Substitutions in a minibinder directed at a DUF7831 domain-containing protein

The target is a bacterial DUF7831 domain-containing protein.

Target sequence: MPVEYVARYSREEIRSHPQALYVFGDNFVERGLGGQAAAARGEPNAVGIATKRAPSLVTNAFLTDADLARLQQHATPALDRLREHLAAGGTVVMPADGIGTGLAQMPDRAPACWRWLCDQLARLGIENPKGAL

Starting binder sequence: VDDVNFDDEDSVEEFYEALKDKSQDEIMELFKESLDRVSTAQQYANLFYVISLALSDENLLKALKSFRRKMSREDFKQFVKEEGVDRSFVPWR

None of these binders has been made or assayed, and all structures and effects on binding are computed predictions.

With the first mutant, E13F+Y49S+E58R+D86A, predicted binding suffers badly. In the starting design, binder E13 forms a salt bridge with target R31, and binder Y49 hydrogen-bonds to the same arginine. Binder D86, in a loop, pairs with target R109 and hydrogen-bonds to target T59. The replacements cannot supply the same polar groups, which may explain why no reliable complex is modelled.

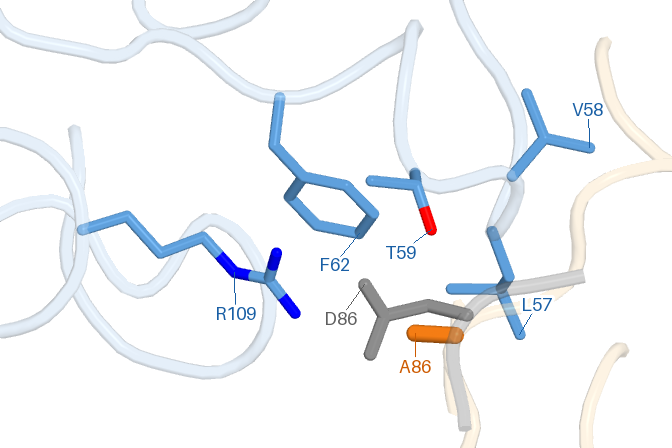
D86A overlaid on the earlier pose near target T59 and R109, with the old side chain gray, the new one orange and target residues blue. Throughout, dashed lines are the polar contacts of just the one model drawn; a bond that most other predictions lack is treated as absent in the text.

Judged against the starting design, L53I+E58N+V85L+D86V confers much weaker predicted binding. Its placement is uncertain. Valine removes the charge facing target R109, while isoleucine branches close to the backbone at binder position 53, where leucine rests on target R31 and P55 and makes a backbone hydrogen bond with target L33. Either could be costly.

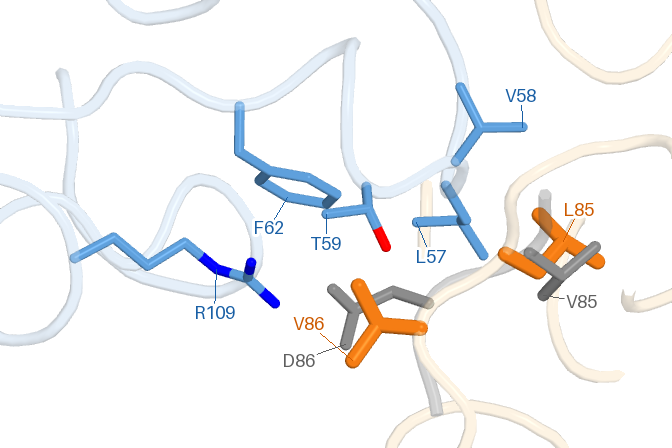
D86V and V85L overlaid on the earlier pose near target L57, T59 and R109.

Of the starting design and Y49L+L61F, the better predicted binder by far is the starting design. The mutant has no dependable pose. It lacks the tyrosine that hydrogen-bonds to target R31, and a phenyl ring may be too bulky where binder L61, in helix 4, meets target L57.

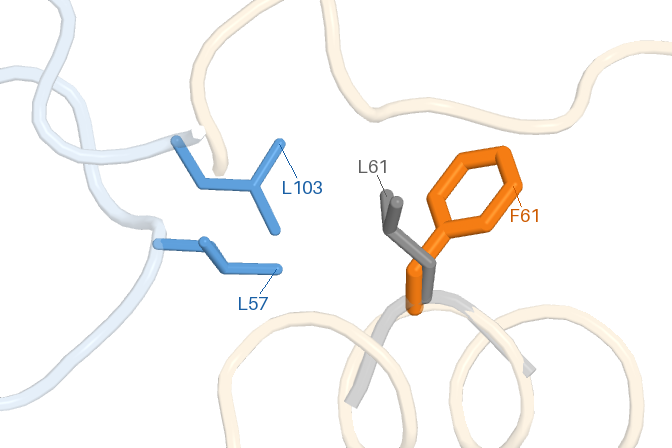
L61F beside target L57 and L103.

The mutant E13Q+Y16N+K20Y+D57L is predicted to underperform the starting design severely. It gives up the charges that pair with target R31 and K52, along with the helix 1 tyrosine that lies against target R31 and L33. Without a credible pose, these losses cannot be separated.

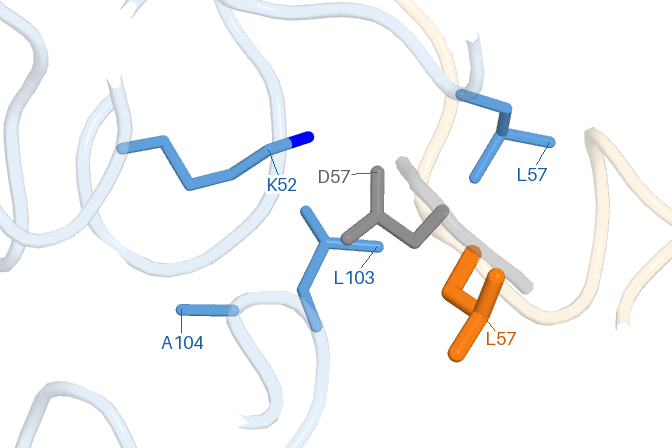
D57L beside target K52, L57 and L103.

Next, A54F+S56D is examined, and predicted binding is greatly diminished. Binder A54 only grazes target L33, and binder S56 lies at the edge of target G34 and G35. No convincing complex emerges, possibly because small residues are needed so near this glycine-rich loop.

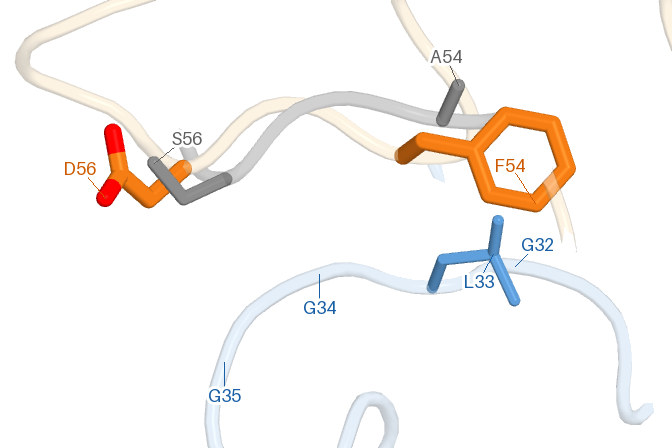
S56D and A54F overlaid on the earlier pose near target L33, G34 and G35.

For Y16F+S88W, predicted binding falls steeply. Phenylalanine keeps the ring at binder position 16, though not the hydroxyl available to the backbone of target G32. Tryptophan is the more drastic change and may crowd the binder loop near target R109, but the pose is too uncertain to confirm this.

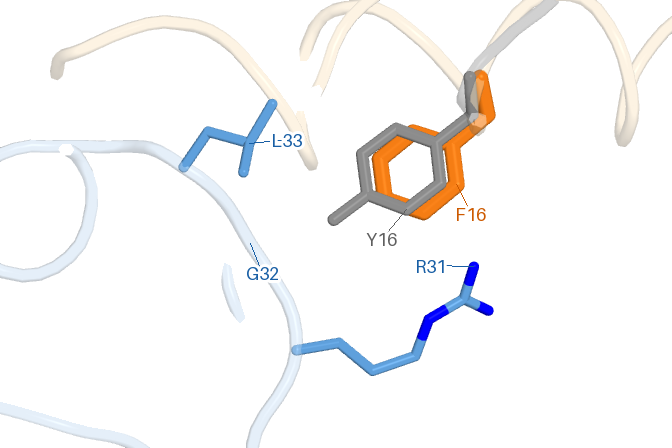
Y16F overlaid on the earlier pose near target R31, G32 and L33.

Relative to the starting design, S56F+D57L gives far poorer predicted binding. The mutant, which has no settled pose, puts a large ring next to target G34 and G35 and removes the salt bridge to target K52. Either change, or their combination, could be responsible.

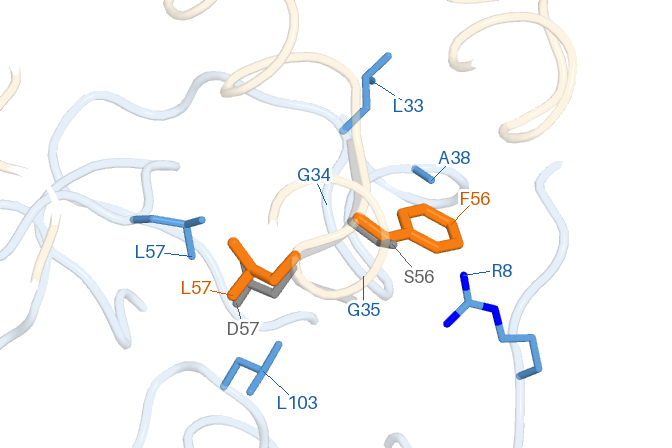
D57L and S56F near target G34, G35, L57 and L103.

Between E13N+F48Y+S52T+S56R and the starting design, the prediction strongly favors the starting design. In helix 3, binder F48 rests on target V58 and binder S52 hydrogen-bonds to target S56. Their replacements are conservative, so the lost charge facing target R31 and the long arginine beside the target glycines are likelier causes, though no reliable pose is available.

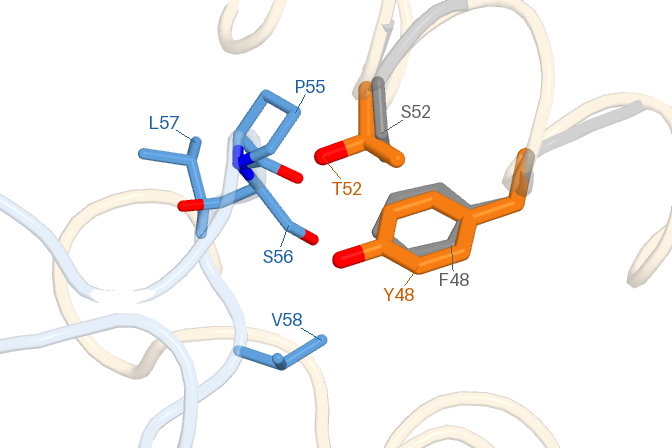
S52T and F48Y overlaid on the earlier pose near target S56 and V58.

On assessment, K20I+L60W falls far short of the starting design in predicted binding. Binder K20 lies against target L33, and binder L60 against target S56 and L57. The mutant cannot be placed with confidence, perhaps because tryptophan overfills the space held by leucine.

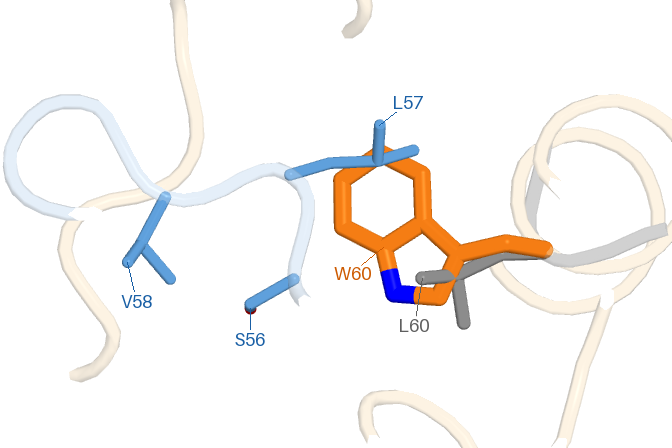
L60W overlaid on the earlier pose near target S56, L57 and V58.

Here S52M+E58R is examined. Predicted binding is essentially unaffected, although the binder adopts a different pose. Binder M52 gives up the hydrogen bond to target S56, instead lying against target R31 and P55 and bonding to R31 through the backbone. Binder R58 makes no persistent contact. The new interactions appear only to offset the old, and the starting design is retained.

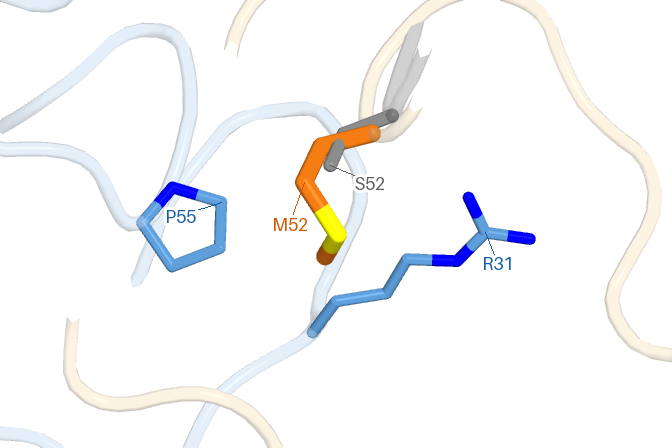
S52M near target R31 and P55, with the old binder overlaid on the new pose.

With F6M+Y16F+Q78R+E83Q, predicted binding improves. Binder F16 still covers target R31 and L33, so the lost hydrogen bond to target G32 seems dispensable, and S88W becomes the main suspect in Y16F+S88W. Binder positions 6 and 78 have no lasting target contact, and position 83 merely brushes target V58 as before. The contacts do not explain the gain. All four changes are carried forward in the best design so far.

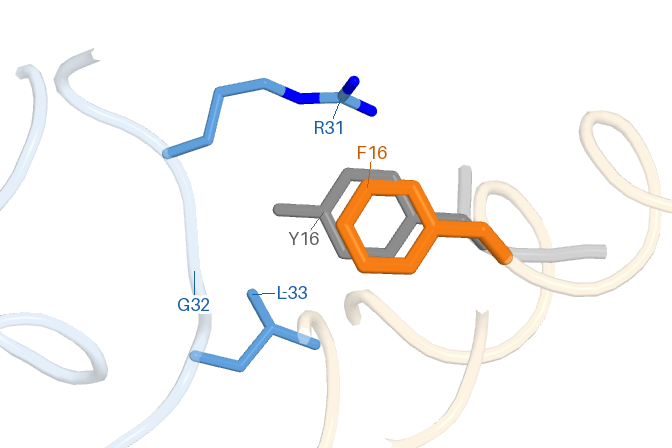
Y16F beside target R31, G32 and L33.

Judged against the best design so far, S52K+D86G confers sharply reduced predicted binding. No trustworthy pose results. Lysine brings positive charge near target R31, while glycine removes the carboxylate facing target R109 and may loosen a loop whose backbone bonds to target L57 and T59.

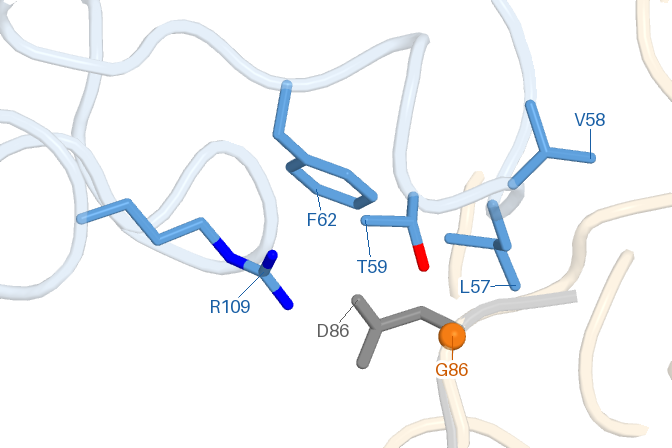
D86G overlaid on the earlier pose near target L57, T59 and R109.

Of F48S+A54W and the best design so far, the latter is predicted to bind much better. Serine strips the nonpolar cover from target V58, and tryptophan adds bulk beside target L33. Both could contribute to the absence of a well-defined complex.

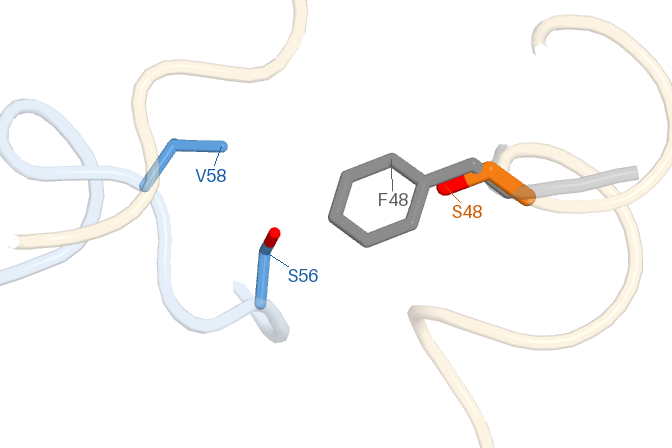
F48S overlaid on the earlier pose near target S56 and V58.

The mutant F16L+A54F+S56K+Q83N is predicted to perform far below the best design so far. It removes the aromatic ring over target R31 and L33 and again enlarges binder positions 54 and 56. Crowding at the target's glycine-rich loop is plausible, but the placement is unreliable.

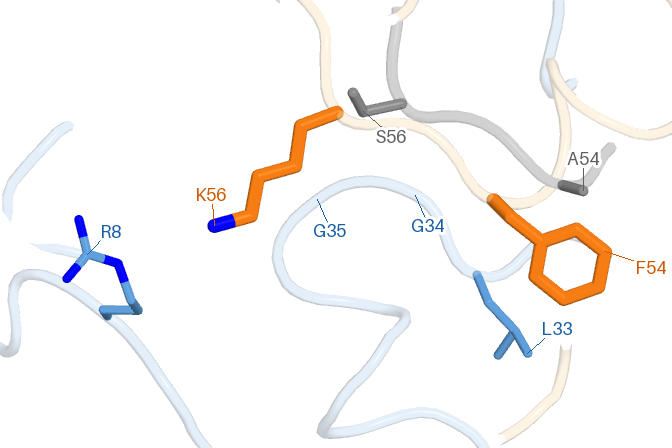
S56K and A54F near target L33, G34 and G35.

When F16D+S52I+S56L+L61I is examined, predicted binding is heavily diminished. Aspartate puts a charge against nonpolar target L33, and isoleucine cannot reproduce the side-chain hydrogen bond of binder S52. Binder S56 also grows, and the contact of binder L61 with target L57 and L103 is reshaped. No clear pose distinguishes these effects.

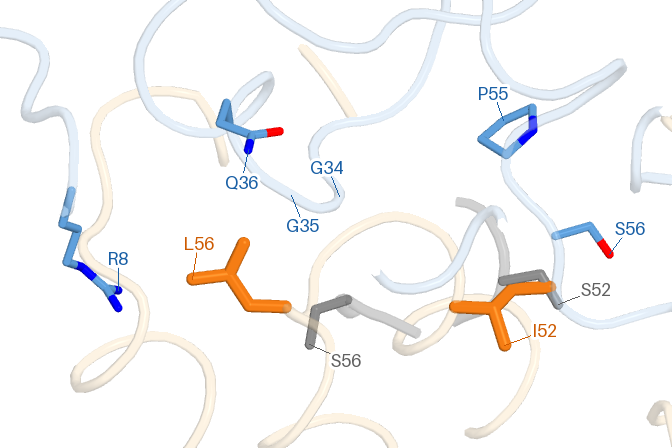
S52I and S56L near target G34, G35, P55 and S56.

In the case of L19F+A54G+S56R+Q83I, predicted binding drops a long way. All four binder positions touch the target only lightly, yet no firm pose is found. Glycine may destabilize helix 3, and arginine may fit poorly beside target G34 and G35.

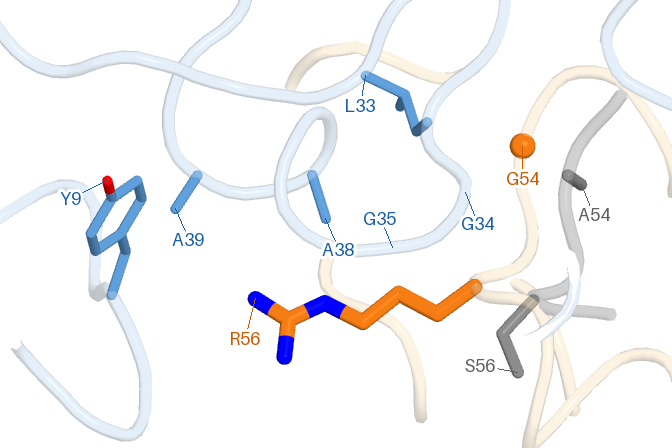
S56R and A54G near target L33, G34 and G35.

Compared with the best design so far, D57L+L60Q confers improved predicted binding. Binder L57 trades the salt bridge for packing against target K52 and S56, while still contacting target L57 and L103. Binder Q60 stays against target L57 and gains a hydrogen bond to the backbone of target P55, although binder S52 loses its bond to target S56. Leucine probably suits this largely nonpolar patch, with glutamine satisfying its polar edge. D57L also occurs in two much poorer mutants, so its value may depend on accompanying changes. Both changes are carried forward.

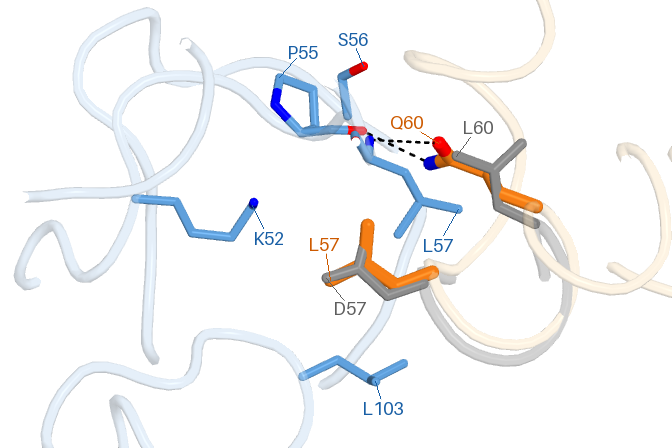
D57L and L60Q among target K52, P55, S56, L57 and L103.

Of L61V+V85I and the best design so far, neither is clearly the better predicted binder. The shorter binder V61 keeps contact with target L57 but no longer reaches target L103, which binder F89 also releases. Binder L64 now meets target L57, perhaps compensating, and binder I85 remains peripheral. These changes are not kept.

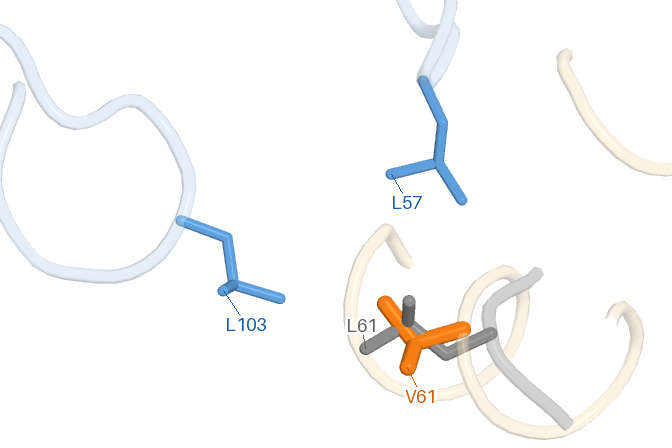
L61V beside target L57 and L103.

The mutant S52L+D86Q is predicted to underperform the best design so far by a wide margin, and its pose is unresolved. Leucine may crowd target S56, although methionine at this binder position is tolerated in a different pose. Glutamine can hydrogen-bond but cannot form the salt bridge to target R109, again suggesting that the charge matters.

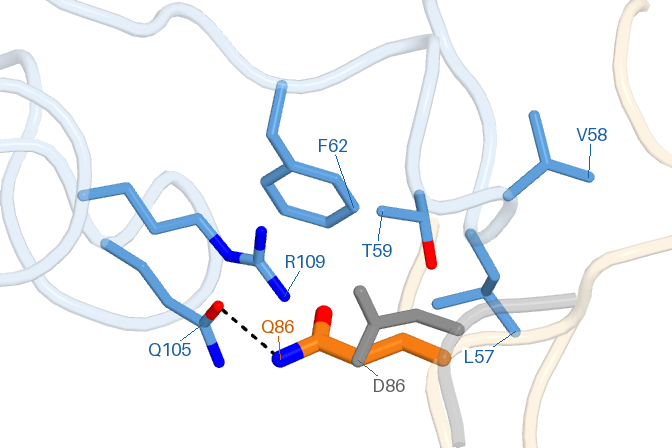
D86Q near target L57, T59 and R109.

The best design overall is F6M+Y16F+D57L+L60Q+Q78R+E83Q, which has a confidently modelled interface and far better predicted binding than the starting design.

Final binder sequence: VDDVNMDDEDSVEEFFEALKDKSQDEIMELFKESLDRVSTAQQYANLFYVISLALSLENQLKALKSFRRKMSREDFKRFVKEQGVDRSFVPWR

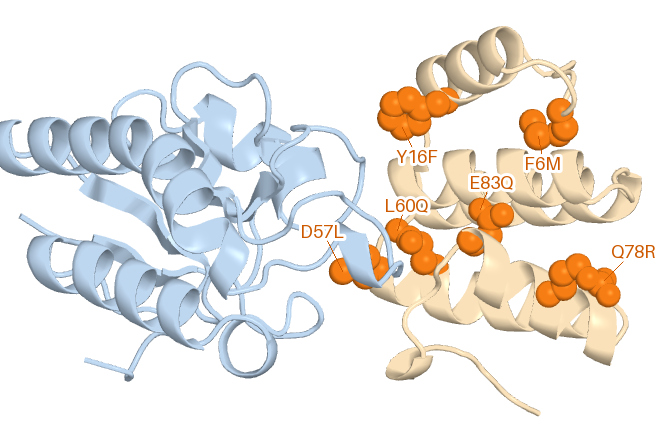
The final complex, with the target pale blue, the binder pale orange and side chains that differ from the start as orange spheres.

The predictions favor a binder that covers the target's exposed nonpolar loop residues and supplies polar partners for its arginines. Target R31 and L33 are met by an acid at binder position 13, an aromatic ring at 16, a hydrogen-bonding tyrosine at 49, and packing from K20 and L53. Target L57 and L103 suit aliphatic side chains at binder positions 57 and 61, together with phenylalanine at 89, while binder F48 covers target V58 and Q60 bonds to the backbone of target P55. Binder D86 joins target T59 and R109, supported by backbone hydrogen bonds from its loop.

The predictions disfavor removing the polar partners of target R31 and R109, replacing binder A54 or S56 beside the glycine-rich loop, and placing large rings at binder positions 60, 61 or 88. Because every mutant combines several changes, these preferences remain inferences about individual positions.